# Substitutions in a minibinder against an Enterococcus UspA domain protein

The binder covers the last strand of a UspA domain-containing protein from Enterococcus, along with neighbouring helices and the N-terminal loop. Its own fourth strand pairs with that target strand, and the following loop lies across the adjacent surface. All structures and binding effects here are computed, not measured, and may be mistaken.

Target sequence: MSVKRFERILVAVDDSDDSEKAFEYAVMYAKQANGILGIATVMEINRLNVYQVLDVDVLTTEREKAARIAETYRQRAEMNGLTGVEVLLDEGEPGPVIVDDILPRFKGDFLVCGSKSNEKKGLFTIGSQAAYMAKNAPCSVMVVR

Starting binder: MSKKVEVEEDGHKIKIELEDSGRLEIPIDDDIYVFLNKEDYGSMIPQDPAMKIVYELIERLLQ

Co-folded model of the target and the binder:
Amino acid sequence: MSVKRFERILVAVDDSDDSEKAFEYAVMYAKQANGILGIATVMEINRLNVYQVLDVDVLTTEREKAARIAETYRQRAEMNGLTGVEVLLDEGEPGPVIVDDILPRFKGDFLVCGSKSNEKKGLFTIGSQAAYMAKNAPCSVMVVR
Amino acid sequence: MSKKVEVEEDGHKIKIELEDSGRLEIPIDDDIYVFLNKEDYGSMIPQDPAMKIVYELIERLLQ
């Protein structure tokens, strides 16, 4: 009986170094399965104060930043030989948005994310968003720091 | 309820947590933590040396 391979791999990325490592693993899994890579980026508008949220130029800048992060990773995935790479942009708290909204829409069967923790290496620490994804995702999860 | 299982290869020890559902919680080095559902055993890519140990454990538990 053949063993199932991850066919639709979702990687959650931002501008952190942990996202770089998570991306490399996600590309590896997608290549081996000849599967589809999804690149998820969540704009955290909750960190904006009320004046920033009402400022169209600030919101546009933040959306463009998230789109550039995702597009940079998509281009790198294509340079690694992947085709059909999907980009999934959304707003809100990354963990809940990825688990409750993006992952079901993408139909991901494997989730890869960074820990977003720069804490001491001798101490096991996973950031709260990564911990949420690990606990609540219906699929297997890899957290990379 | 979960159980902790210790796996050793070439003097390198990995402590794995196994949930009643069959979900594995696998700390790999200081850099990676894998939460692996039972239906995904054998789906992990063996190119990572640390993941080779996990695959060998899974093969022994399943066969």

Every substitution is in the binder. Each variant is compared with its parent, the best design up to that point.

## p.Ile45Pro

Predicted binding is essentially unchanged. Loop residue Ile45 only grazes target Gln32, whereas proline rests against both Tyr29 and Gln32, and binder Asp31 gains a salt bridge to target Arg145. These additions bring no clear benefit, so the parent stays.

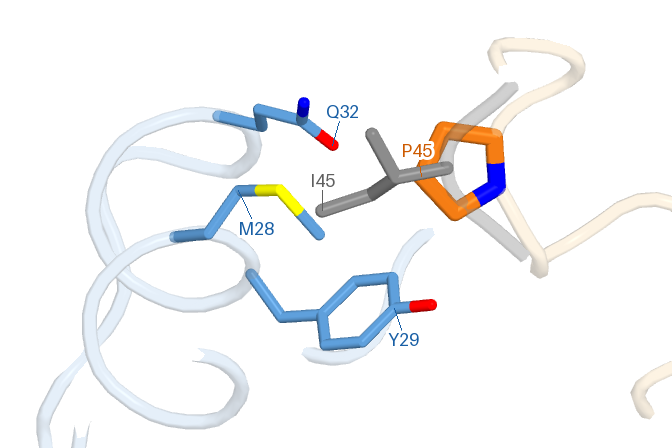
The p.Ile45Pro site near target Met28, Tyr29 and Gln32, with the old side chain gray, the new one orange and target residues blue. Throughout, dashed lines are the polar contacts of just the one model drawn; the discussion ignores those that don't recur across predictions.

## p.Ile45Lys

The calculation again shows no real preference. Like isoleucine, lysine merely brushes target Gln32, suggesting that this loop position is exposed enough to tolerate a charge. Isoleucine remains.

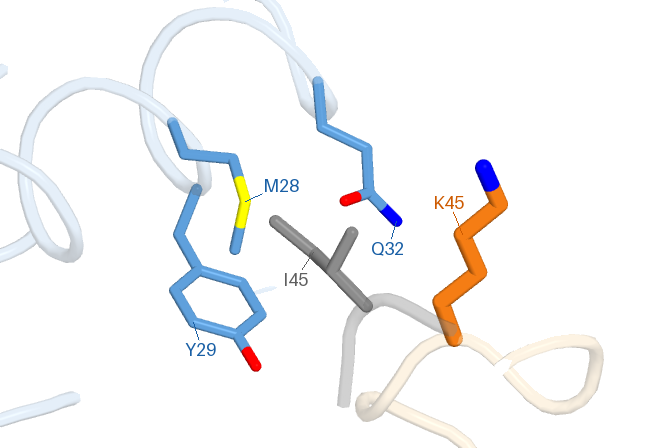
The p.Ile45Lys site beside target Met28, Tyr29 and Gln32.

## p.Gly42Ser, p.Met44Leu and p.Asp48Asn

This variant is a better predicted binder and becomes the parent. All three positions lie in the long loop. Ser42 hydrogen-bonds to the backbone of target Lys4, which glycine hardly reached. Leu44 gives up methionine's packing against target Phe6 and Phe110 for light contact with Tyr29 and Met142, and Asn48 loses aspartate's hydrogen bond to target Tyr25. The loop may settle better overall, but no single substitution can take the credit.

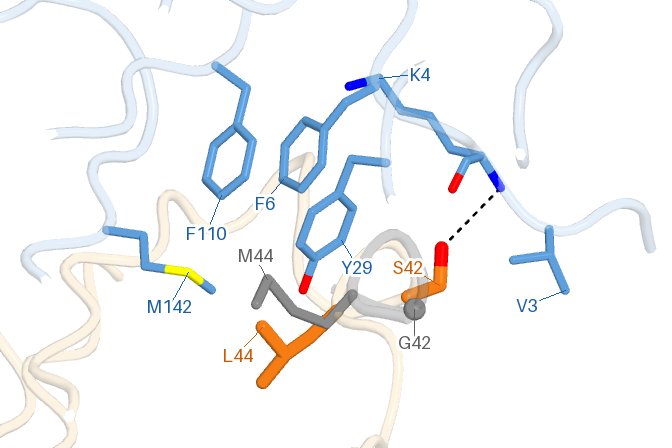
The p.Met44Leu and p.Gly42Ser sites with target Val3, Lys4, Phe6, Tyr29, Phe110 and Met142.

## p.Asp30Glu

The modelled interaction stays about as strong. Either residue, in the loop before the pairing strand, bonds to target Arg145 through its backbone, so a longer side chain plausibly adds little. Aspartate is retained.

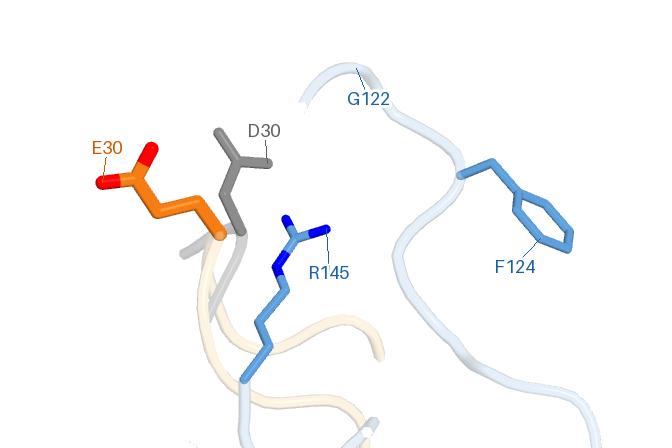
The p.Asp30Glu site near target Gly122, Phe124 and Arg145.

## p.Leu36Thr

This variant is predicted to bind far worse, and no reliable pose emerges. Leu36, on the pairing strand, has only slight contact with target Phe6 and Ser140. Its bulk may instead support the binder's own structure in a way that small, polar threonine cannot. Leucine stays.

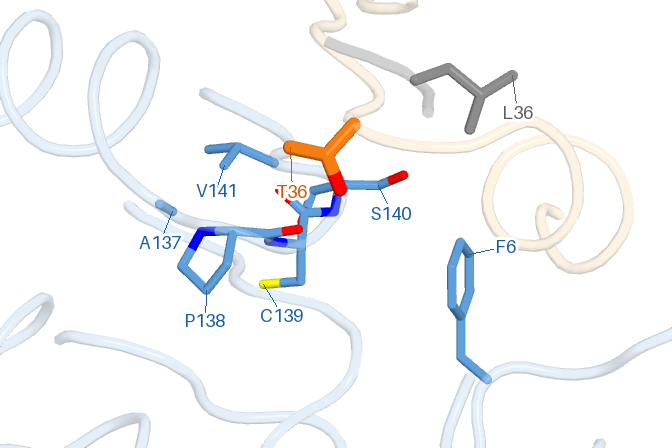
The p.Leu36Thr variant laid onto the parent's pose, near target Phe6, Ser140 and Val141.

## p.Leu44Gly

The calculation disfavors this substitution, which is dropped. Leucine's light touch on target Tyr29 and Met142 disappears, as does binder Ser43's hydrogen bond to the target Lys4 backbone. Glycine's flexibility probably loosens the loop.

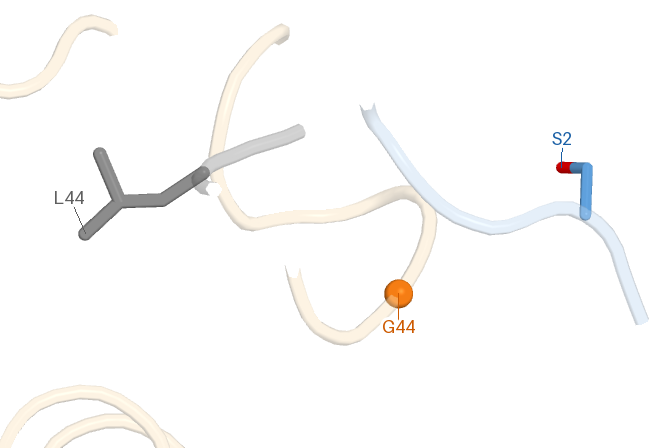
The p.Leu44Gly site near target Ser2, with the old binder laid onto the new pose.

## p.Met51Arg

The result is a poorer predicted binder, so methionine stays. Both side chains skim target Tyr25 and Tyr29 from the binder's helix, and arginine also reaches Met28. A charge may suit this largely hydrophobic patch poorly; elsewhere, binder Tyr33 loses contact with target Ile126.

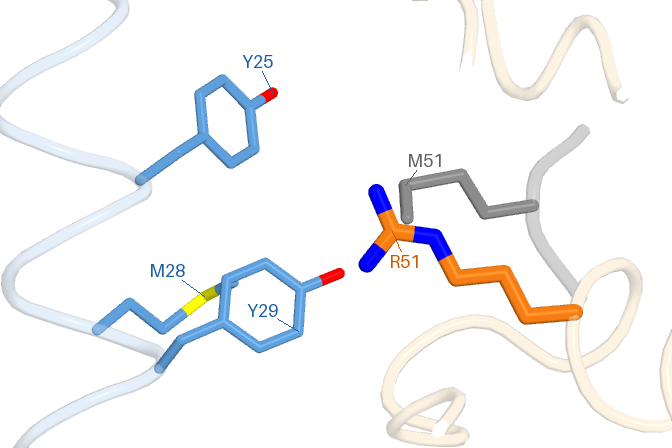
The p.Met51Arg site facing target Tyr25, Met28 and Tyr29.

## p.Ile45Val

The modelled interaction gets stronger, making this the new parent. In the outgoing parent, Ile45 has a backbone hydrogen bond to target Tyr29 and lies against Tyr29 and Gln32. The shorter valine keeps the bond and the Gln32 packing. It may fit the loop more comfortably, though the contacts do not explain the gain.

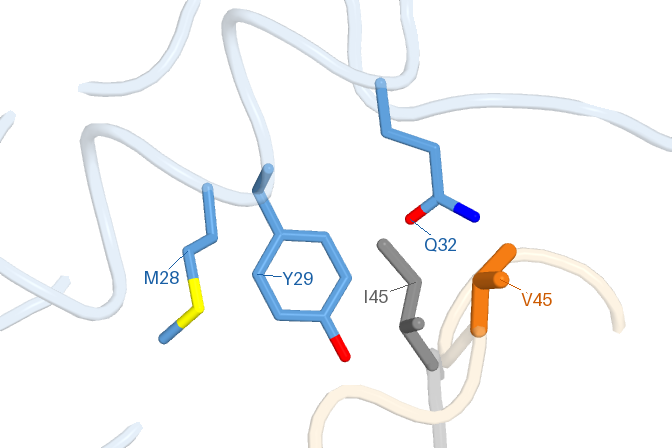
The p.Ile45Val site beside target Met28, Tyr29 and Gln32.

## p.Asp30Thr, p.Tyr33Arg and p.Gln47Ala

Together these are expected to reduce affinity sharply, and none is kept. Thr30 preserves the backbone bond to target Arg145. Arg33 maintains strand pairing but loses tyrosine's hydrophobic contact with target Ile126. In the loop, alanine cannot replace Gln47's packing against target Tyr25, Met28 and Tyr29 or its hydrogen bond to Gln32. Either loss could matter.

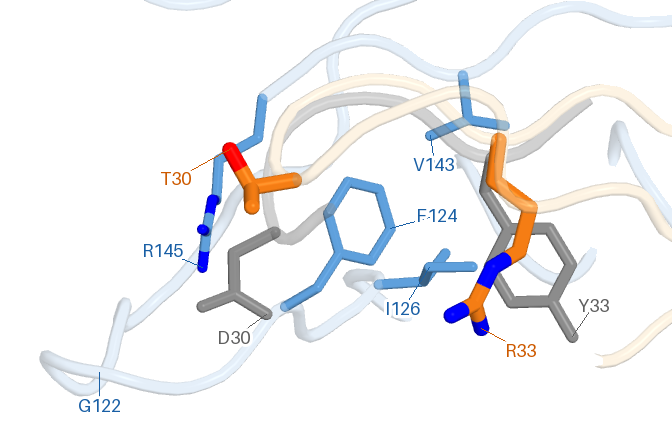
The p.Tyr33Arg and p.Asp30Thr sites with target Phe124, Ile126, Val143 and Arg145.

## p.Ser43Met

Methionine is strongly disfavored by the calculation, and serine stays. Ser43 sits against target Phe6 and hydrogen-bonds to the Lys4 backbone. Methionine adds contact with Arg5 but forfeits that bond. Its bulk may also displace the loop, since binder Val45 loses its bond to target Tyr29.

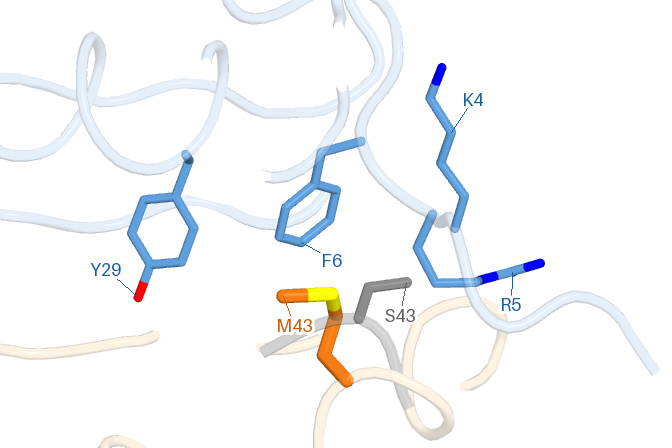
The p.Ser43Met site among target Lys4, Arg5, Phe6 and Tyr29.

## p.Pro27Val

This variant is predicted to bind better and takes over as parent. Neither residue makes lasting target contact from the binder's third strand. Valine suits strands and restores the backbone NH that proline lacks, so it may steady the sheet. Binder Tyr33 also gains packing against target Arg145.

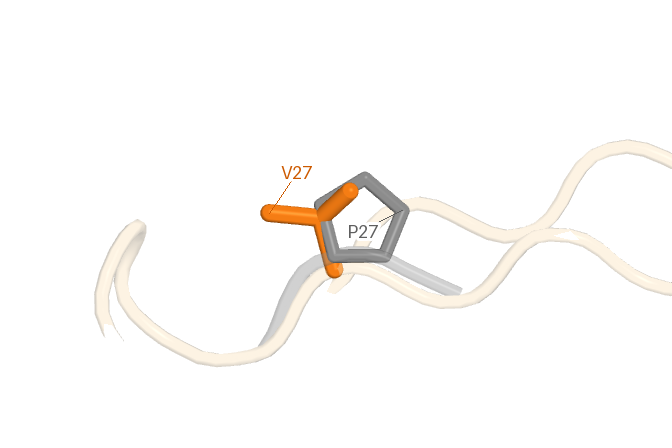
The p.Pro27Val site, with no target residue close enough to be drawn.

## p.Arg23Tyr

The modelled interaction gets weaker, so arginine remains. From the third strand, Arg23 hydrogen-bonds to the backbone of target Ala134 and Cys139, while tyrosine keeps only the Ala134 bond. Arginine's flexible, positive side chain probably suits these backbone carbonyls better.

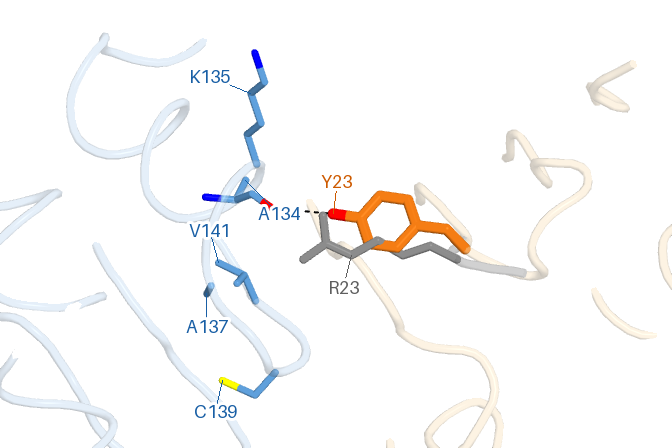
The p.Arg23Tyr site near target Ala134, Lys135 and Cys139.

## p.Asp31Phe

This is a much poorer predicted binder and is set aside. Asp31 begins the pairing strand, bonding backbone to backbone with target Arg145. Phenylalanine instead lies against target Tyr25 and Met142, apparently trading the end of the strand pairing for hydrophobic contact.

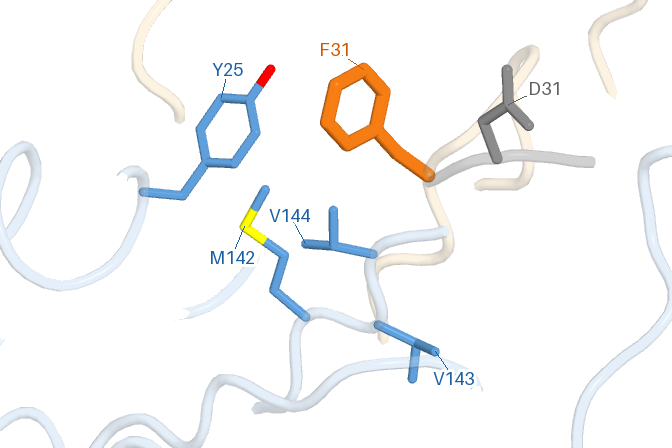
The p.Asp31Phe site near target Tyr25, Met142, Val143 and Val144, with the old binder laid onto the new pose.

## p.Leu36Ile, p.Met51Tyr and p.Tyr55Arg

The combination is predicted to bind much worse and is not adopted. Ile36 presses more closely on target Ser140, but the new helix residues lose Met51's packing against target Tyr29 and Tyr55's faint contact with Val3. Binder Asn37 also loses its hydrogen bonds to the target. The individual effects cannot be separated.

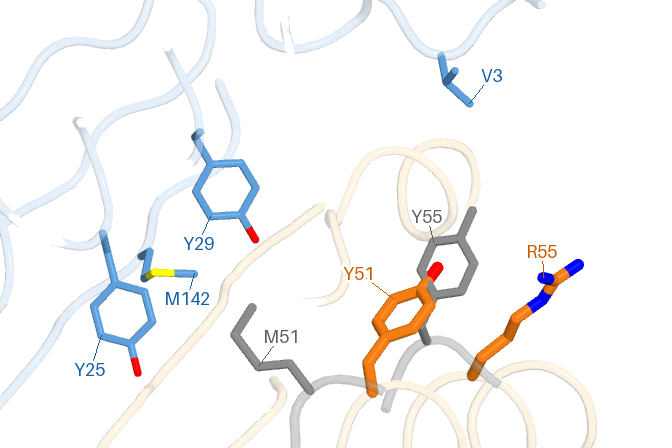
The p.Met51Tyr and p.Tyr55Arg sites with target Val3, Tyr25, Tyr29 and Met142.

## p.Asn37Ser

Serine is expected to reduce affinity greatly, so asparagine stays. Just past the pairing strand, Asn37 hydrogen-bonds to the target Pro138 backbone and, through its own backbone, to Ser140. The shorter serine makes neither bond. Contacts further along the loop also vanish, suggesting that Asn37 anchors it.

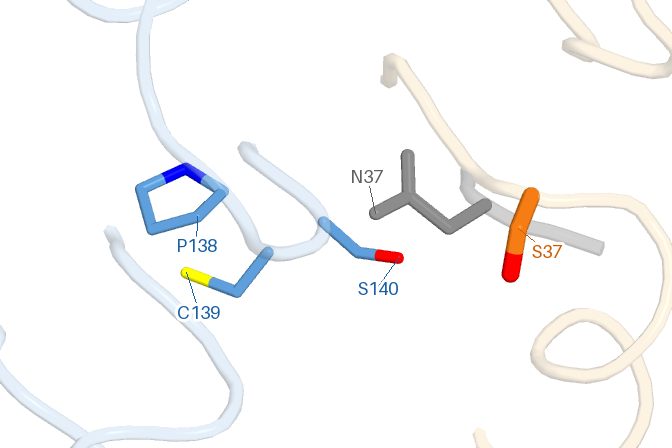
The p.Asn37Ser site beside target Pro138, Cys139 and Ser140.

## p.Asp31Pro, p.Val34Ala and p.Val45Ile

The modelled interaction becomes far weaker, and the parent stands. Pro31 retains the backbone bond to target Arg145, but Ala34 loses most of valine's packing against Met142. Ile45 adds contact with target Met28 and Tyr29, while binder Gln47 loses Tyr25 and Tyr29. Thinner packing along the strand is one plausible cause among several.

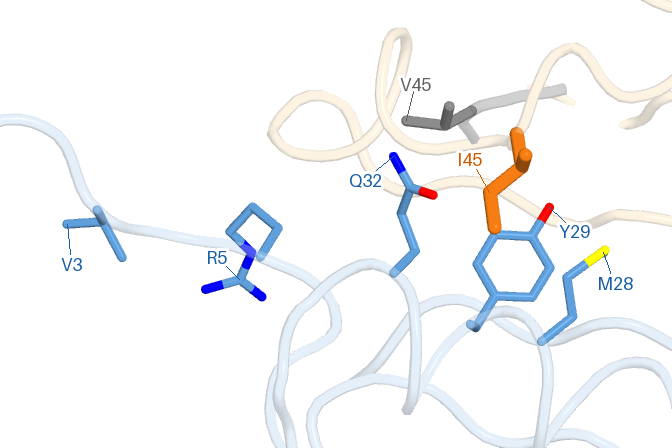
The p.Val45Ile site with target Val3, Arg5, Met28, Tyr29 and Gln32.

## What this target wants from a binder

The best design carries p.Pro27Val, p.Gly42Ser, p.Met44Leu, p.Ile45Val and p.Asp48Asn. It is predicted to bind far better than the starting binder, with a confidently modelled interface.

Final binder: MSKKVEVEEDGHKIKIELEDSGRLEIVIDDDIYVFLNKEDYSSLVPQNPAMKIVYELIERLLQ

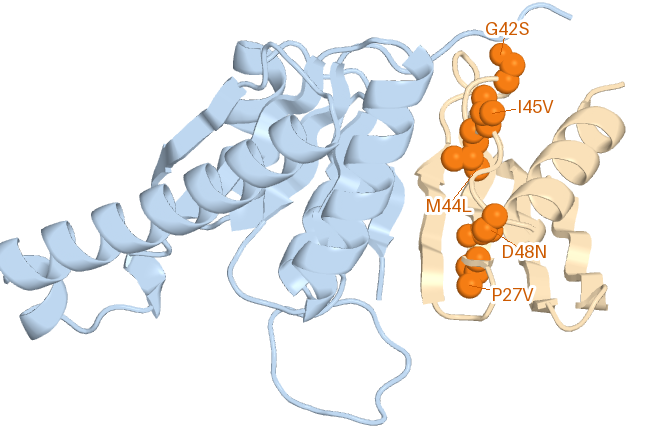
The final complex, with the target pale blue, the binder pale orange and side chains that differ from the start as orange spheres.

The predictions favor a binder strand that pairs with target Val141, Val143 and Arg145. Binder Ile32 and Val34 cover target Met142, while aromatic Tyr33 and Phe35 meet target Ile126 and Ala134, respectively. Arg23 and Asn37 supply polar groups long enough to reach the target backbone.

In the binder's loop, the models favor small hydrogen-bonding residues at 42 and 43, near target Lys4, which also forms a salt bridge with binder Asp40. Compact Val45, together with Gln47, Asn48 and uncharged Met51, covers the target helix bearing Tyr25 and Tyr29. Valine at 27 and leucine at 36 and 44 are preferred despite little or no target contact, probably for structural support.

The calculations argue against phenylalanine at 31, methionine at 43, glycine at 44 and arginine at 51, and against giving up the hydrogen bonds at 23 and 37. Added hydrophobic contact is not favored where it costs the backbone bonds that position the binder.